The target is the monooxygenase YcnE from Clostridiaceae, possibly a single domain of it: MINIIAEGTLPQKNKNAFLELAKPLIEASQKETGNIFYHLHECLDNTEKIAFIECWADQSAIDSHNASKHFTTICPQLNELLSQPLKITLYKTLL

The starting design is an antibody Fv, numbered sequentially along each chain: VH: QVQLQESGPGLVAPSQSLSITCTVSGFSLSEKIVNWVRQPPGKGLEWLGMIDQNGGASYNSALKSRLSISKDNSKSQVFLKMNSLHTDDTARYYCARNRKSSLAYWGQGTTVTVSS VL: DIVLTQSPASLSASVGETVTITCRASGNIGILMAWYQQKQGKSPQLLVYYADNLADGVPSRFSGSGSGTQYSLKINSLQPDDFGSYYCQHIIDEYTFGGGTKLEIK

Predicted starting complex, target first:
């Protein structure tokens, strides 16, 4: 299993638009074969710090997700609402 | 002072390829999404595709097999290529910059006629 | 693949009248609806984004409303400059335009 943490800084003025745009991305991603979970989170210590935390069965599932219309159309629009583009890091499960 | 300007061939023969350049100013292609939209004479708007901040492209699924979108950030240019032209591809072609999930800034468009 | 059904296809109205143009989505698009105006011979111009937010410089006699699958553009007190074509648009999976509404002077 592979976990993904995609982190960004979301200015408060853009939060409502970001959440509305993220809903269809999350819904479609949760229906993909090989998605185990897909959620958007807010940092408890800094409400402008957000992260998508995802778990996928394997790299093939991630490749399909990255090529999907919901990802390729929506993710660039989410990045326009952030102070910096999402920083995406993949983690292989060890234990 | 965001500006977009399309430049295309004007007249193209059927079965040939179309190449249109969108030259932008007032923003960086590394930071903004650019879209291609066309409009046949007397008809509505049809989205063709987009290119994202990192150079990834997404296409209208009905036209995907014939379309290619690319860009050169250093030249502030976005490129549309369409293969295997038909007379039905006669249209005004626009590039438009994305903002707030909408096409907020448009070029003037360039007319392409596909005819023998 | 969420299609937009825009109605009416054409509409005649007099200066000073109020008109409403509708757009129906075949699936839920939330607030991700935009409206455009295109005057004869000109490029389209954004009127409304996120269903009900006016773009900069758009007169307050224009208003967007709706959510889910039903959306409307209302134009109060029509001016001569308002005649032209209007398009709705969503951005789920692919950017998709409605078929357009041609607004003509009566």

The site is helical, spanning target Asn16 to Pro24 and Lys69 to Leu81. Light-chain loops cover the first stretch, and both chains meet the second, around Lys69, Thr73, Pro76, Gln77 and Glu80. All structures and outcomes here are model predictions, plausible but untested by experiment.

## Design 1: Heavy-chain 101 and light-chain 91

Heavy-chain Ser101→Asn + light-chain Ile91→Pro improves predicted binding over the starting design. In CDR-H3, Ser101 hydrogen-bonds to target Gln77, whereas Asn only grazes it. In CDR-L3, Ile91 makes little contact, but Pro forms a backbone hydrogen bond to Gln77, perhaps by stiffening the loop in a suitable shape. Heavy-chain Ser58 also gains contact with target Thr72, and light-chain Leu32 with Glu20. Neither substitution can be credited alone here, and both carry forward.

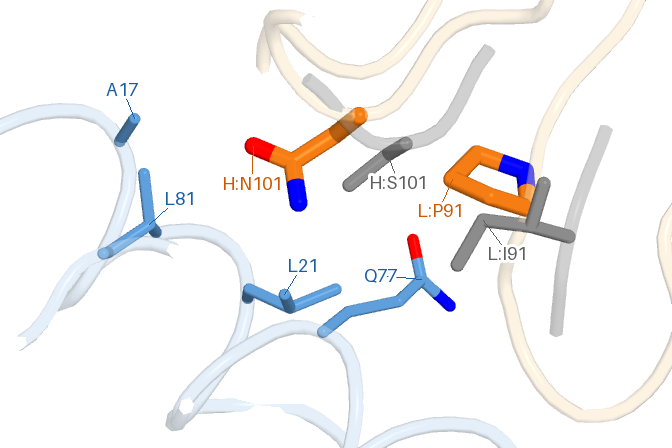
Heavy-chain Ser101→Asn + light-chain Ile91→Pro near target Ala17, Leu21, Gln77 and Leu81, with old side chains gray, new ones orange and target residues blue. Dashes in these pictures mark polar contacts in a single prediction; the description keeps to bonds found in a majority of the models.

## Design 2: Light-chain 30

Light-chain Gly30→Arg scores far below the best design so far. This CDR-L1 glycine only brushes target Glu20, while Arg lies against Lys23 and forms a salt bridge with Glu27. The added contacts do not explain the drop, though the loop may need glycine's backbone freedom. Gly30 stays.

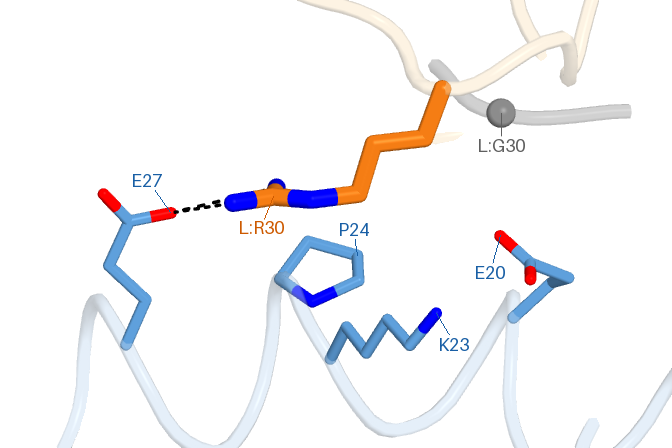
Light-chain Gly30→Arg with target Glu20, Lys23, Pro24 and Glu27.

## Design 3: Heavy-chain 58

With heavy-chain Ser58→Arg, computed binding goes down sharply. Ser58, in CDR-H2, rests against target Thr72 and hydrogen-bonds to Thr73. The Arg variant cannot be placed reliably on the target, possibly because a long, charged side chain does not fit so close to the helix. It is discarded.

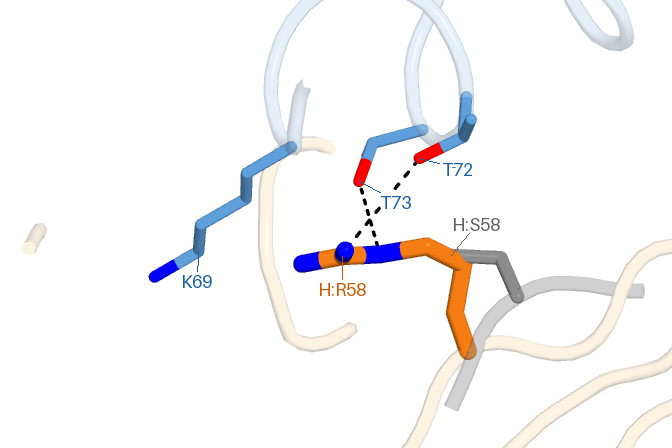
Heavy-chain Ser58→Arg with target Lys69, Thr72 and Thr73.

## Design 4: Light-chain 50

Light-chain Tyr50→Lys is computed to be strongly unfavorable. The CDR-L2 tyrosine covers target Ala17, which Lys hardly reaches. A flexible, charged chain is probably a poor replacement for a flat ring over this nonpolar spot, and Tyr50 is retained.

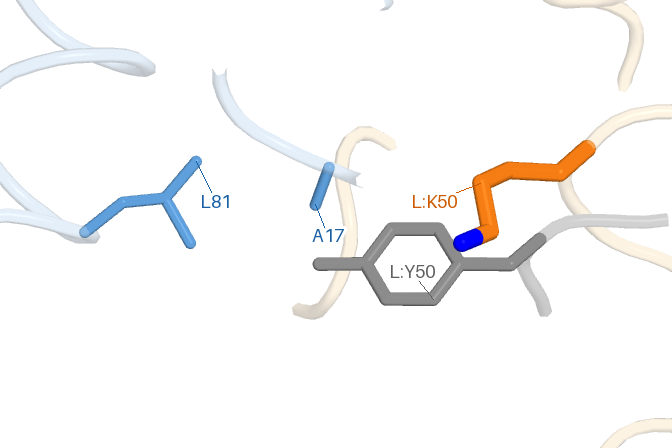
Light-chain Tyr50→Lys with target Ala17 and Leu81.

## Design 5: Heavy-chain 53 and light-chain 95

Predicted binding is greatly reduced by heavy-chain Gln53→Lys + light-chain Tyr95→Glu. Gln53, in CDR-H2, hydrogen-bonds to the backbone of target Pro76. Tyr95, in CDR-L3, lies against Thr73 and Gln77 and hydrogen-bonds to the latter. The variant has no dependable binding geometry. Both substitutions put charge against uncharged partners, so either could be responsible, and neither is kept.

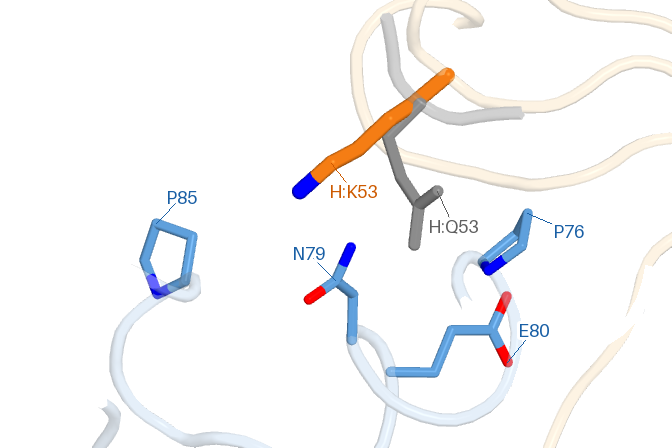
Heavy-chain Gln53→Lys with target Pro76, Asn79, Glu80 and Pro85.

## Design 6: Light-chain 32

Light-chain Leu32→Tyr scores below the best design so far. Like Leu, Tyr at this CDR-L1 position contacts target Glu20 and Leu21, and it adds a hydrogen bond to the Ala17 backbone. Heavy-chain Asn98 and Lys100 gain hydrogen bonds to target Gln77 and Asn14, but Lys100 nears the like-charged Lys13. Packing is lost between heavy-chain Met50 and target Thr73, heavy-chain Ser58 and Thr72, and light-chain Ile92 and Pro24. The larger ring appears to shift the whole interface, and Leu32 stays.

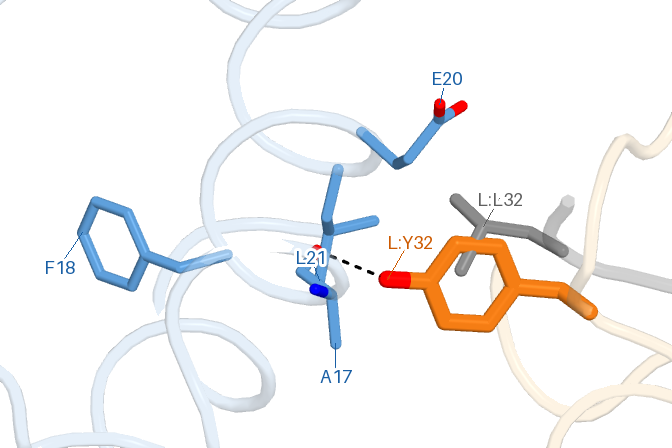
Light-chain Leu32→Tyr with target Ala17, Phe18, Glu20 and Leu21.

## Design 7: Light-chain 92

Computed binding goes down with light-chain Ile92→Leu. In CDR-L3, Ile sits against target Pro24, and Leu additionally reaches Leu21 and Ile74. However, light-chain Asp93 loses its backbone hydrogen bond to target Thr73, and heavy-chain Ser58 loses its packing against Thr72. The extra nonpolar contact seems not to repay these losses, so Ile92 remains.

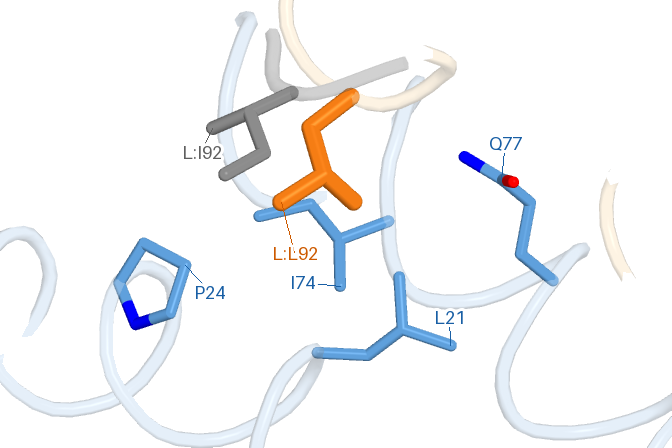
Light-chain Ile92→Leu with target Leu21, Pro24, Ile74 and Gln77.

## Design 8: Heavy-chain 98

Heavy-chain Asn98→Glu greatly reduces predicted binding and is dropped. Asn98, in CDR-H3, makes only glancing contact with target Gln77 and Glu80. With Glu, the model finds no convincing arrangement of the complex, plausibly because the new carboxylate repels Glu80.

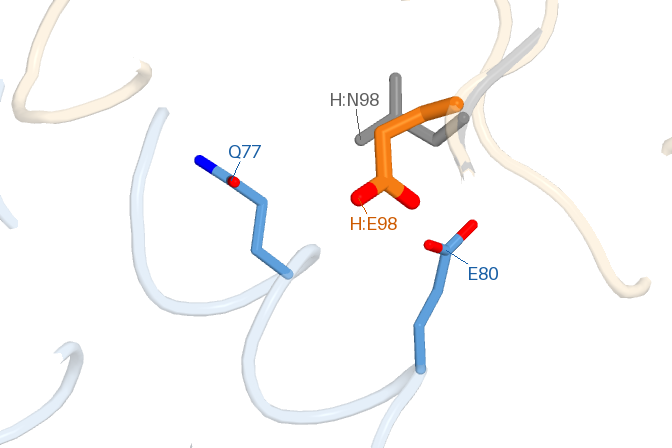
Heavy-chain Asn98→Glu, overlaid on the earlier design's pose, with target Gln77 and Glu80.

## Design 9: Heavy-chain 58

Heavy-chain Ser58→Ala scores above the best design so far. Ala keeps the contact with target Thr72 and gives up the hydrogen bond to Thr73. That bond may not offset the cost of stripping water from the serine hydroxyl, whereas a methyl group fits with little such cost. Ala58 carries forward.

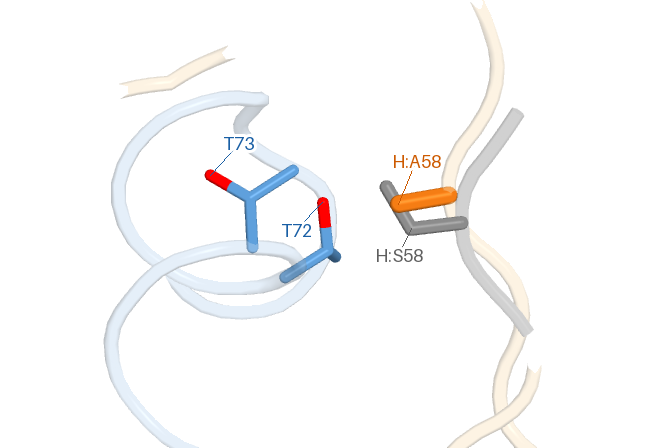
Heavy-chain Ser58→Ala with target Thr72 and Thr73.

## Design 10: Light-chain 95

Light-chain Tyr95→Arg is computed to be unfavorable. Arg preserves a hydrogen bond to target Gln77 but lacks the ring's packing against it, and neighboring light-chain Glu94 stops packing against target Lys69. The aromatic surface thus seems to matter beyond the hydrogen bond. Tyr95 stays.

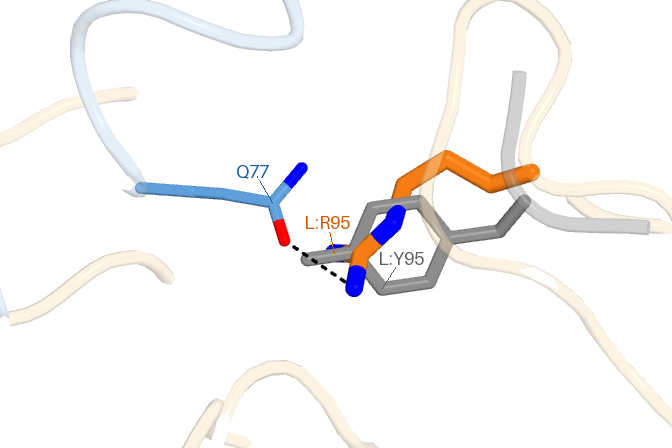
Light-chain Tyr95→Arg with target Gln77.

## Design 11: Heavy-chain 58 and light-chain 50

With heavy-chain Ala58→Pro + light-chain Tyr50→Phe, predicted binding is reduced. Pro extends the contact from target Thr72 to Thr73, and Phe covers Ala17 as Tyr does. Heavy-chain Gln53, Tyr59 and Asn101 gain contacts with target Pro76, Lys69 and Leu21, respectively. The light chain, however, loses the Asp1 salt bridge and Glu94 packing with target Lys69, along with Tyr95 packing against Gln77. These losses may outweigh the gains, but cannot be assigned to either substitution. Both are dropped.

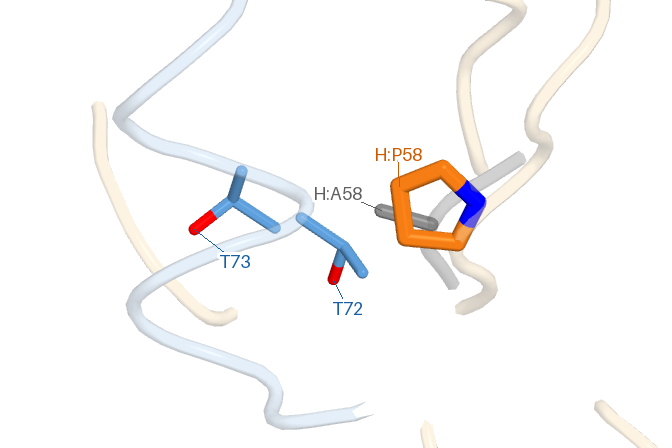
Heavy-chain Ala58→Pro with target Thr72 and Thr73.

## Design 12: Heavy-chain 33 and 101

Heavy-chain Ile33→Leu + Asn101→Arg scores far below the best design so far. Ile33, in CDR-H1, nestles against target Pro76, Gln77 and Glu80, with a backbone hydrogen bond to Glu80. Asn101 by now hydrogen-bonds to Gln77. The variant's placement is too uncertain to define new contacts. Altered branching at 33 or added bulk and charge at 101 could disturb the fit, and neither is adopted.

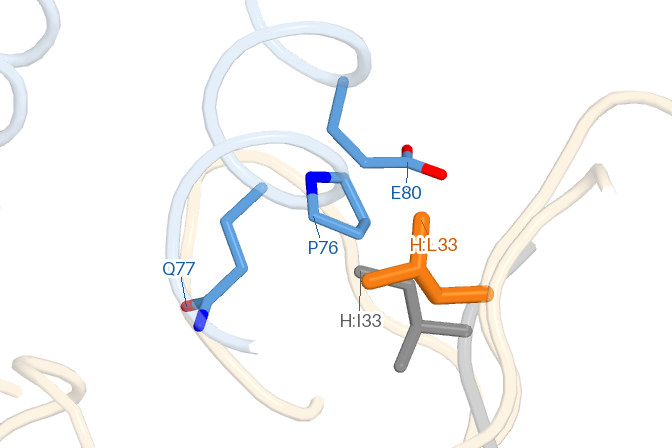
Heavy-chain Ile33→Leu with target Pro76, Gln77 and Glu80.

## Design 13: Heavy-chain 31

Predicted binding is essentially unchanged by heavy-chain Glu31→Ser. Both residues only skim target Glu80, so this CDR-H1 position is probably too peripheral for removal of the like charge to matter. Glu31 is retained.

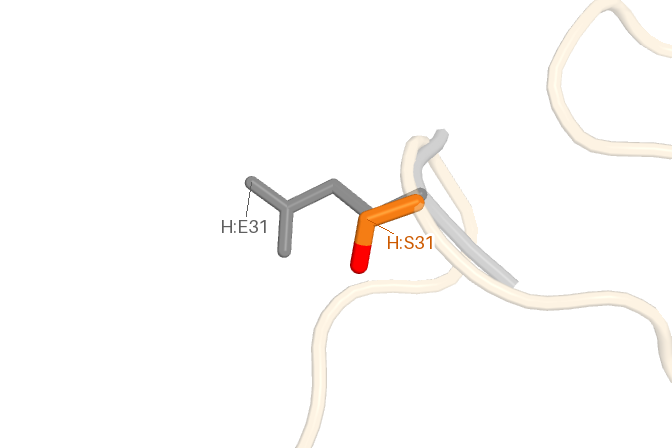
Heavy-chain Glu31→Ser, with no target residue close enough to draw.

## Design 14: Heavy-chain 99

Heavy-chain Arg99→Glu scores about level with the best design so far. Neither side chain makes lasting contact with the target, which likely explains why this CDR-H3 position tolerates a charge reversal. Arg99 stays.

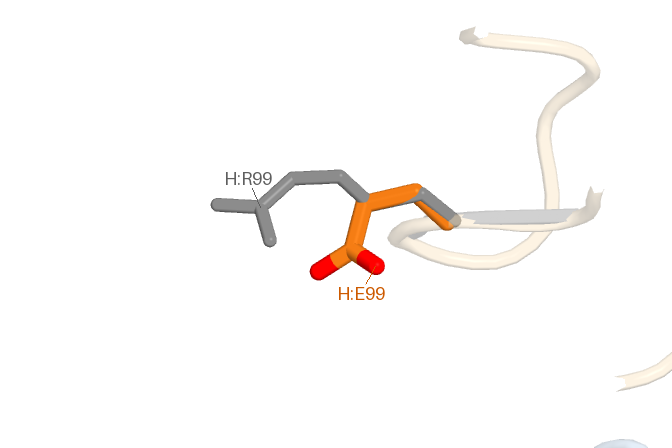
Heavy-chain Arg99→Glu, with no target residue near enough to show.

## Design 15: Heavy-chain 101

Computed binding goes up with heavy-chain Asn101→Ser, which restores the starting residue. Both side chains hydrogen-bond to target Gln77. With Ser, heavy-chain Asn98 gains a hydrogen bond to target Glu80, and light-chain Pro91 and Tyr95 gain packing against Gln77 and Thr73, respectively. The smaller residue may let both loops settle closer. This also suggests that Pro91 drove the gain in design 1. Ser101 is kept.

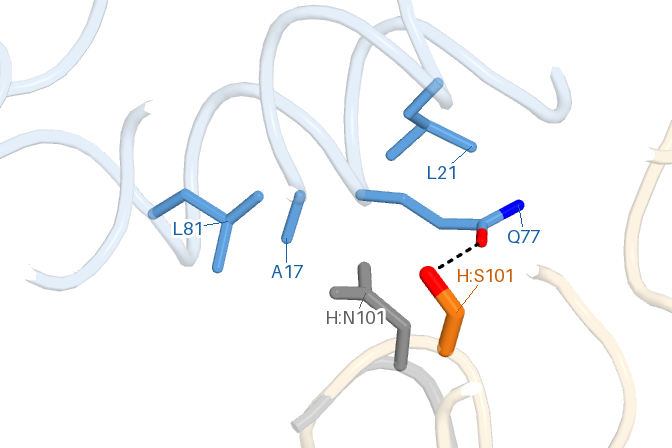
Heavy-chain Asn101→Ser with target Ala17, Leu21, Gln77 and Leu81.

## Final design and target preferences

Design 15 is the best overall, with a confidently modelled interface and predicted binding far above that of the starting design. Its net substitutions are heavy-chain Ser58→Ala + light-chain Ile91→Pro: VH: QVQLQESGPGLVAPSQSLSITCTVSGFSLSEKIVNWVRQPPGKGLEWLGMIDQNGGAAYNSALKSRLSISKDNSKSQVFLKMNSLHTDDTARYYCARNRKSSLAYWGQGTTVTVSS VL: DIVLTQSPASLSASVGETVTITCRASGNIGILMAWYQQKQGKSPQLLVYYADNLADGVPSRFSGSGSGTQYSLKINSLQPDDFGSYYCQHPIDEYTFGGGTKLEIK

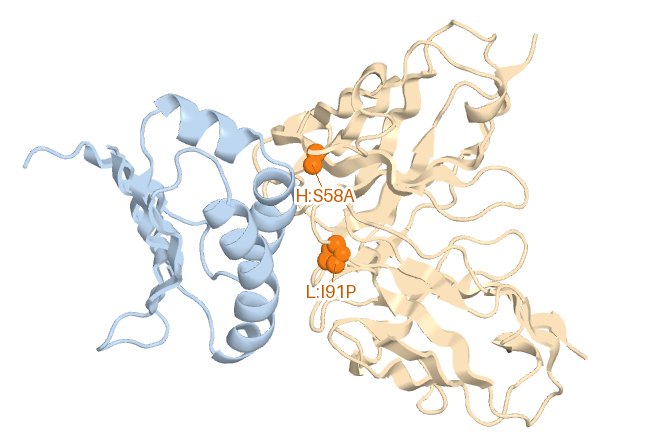
The final complex, with the target pale blue, the binder pale orange and side chains that differ from the start as orange spheres.

The predictions favor a close, largely uncharged fit along the target helix from Thr72 to Glu80. Around Gln77, they favor a small hydrogen-bonding residue at heavy-chain 101, proline at light-chain 91 and an aromatic ring at light-chain 95. Thr72 suits a small nonpolar partner at heavy-chain 58, and Glu80 a neutral amide at heavy-chain 98. Heavy-chain Ile33, Met50, Asp52 and Gln53 surround target Pro76, while light-chain Asp1 and Glu94 supply negative charge to Lys69.

On the other stretch, the light chain does best with a ring at 50 over target Ala17, leucine at 32 against Glu20 and Leu21, isoleucine at 92 against Pro24, and glycine at 30. Heavy-chain 31 and 99 appear tolerant. The predictions argue against long, charged side chains at close contacts, an acid at heavy-chain 98, and local gains that cost contacts elsewhere in the interface.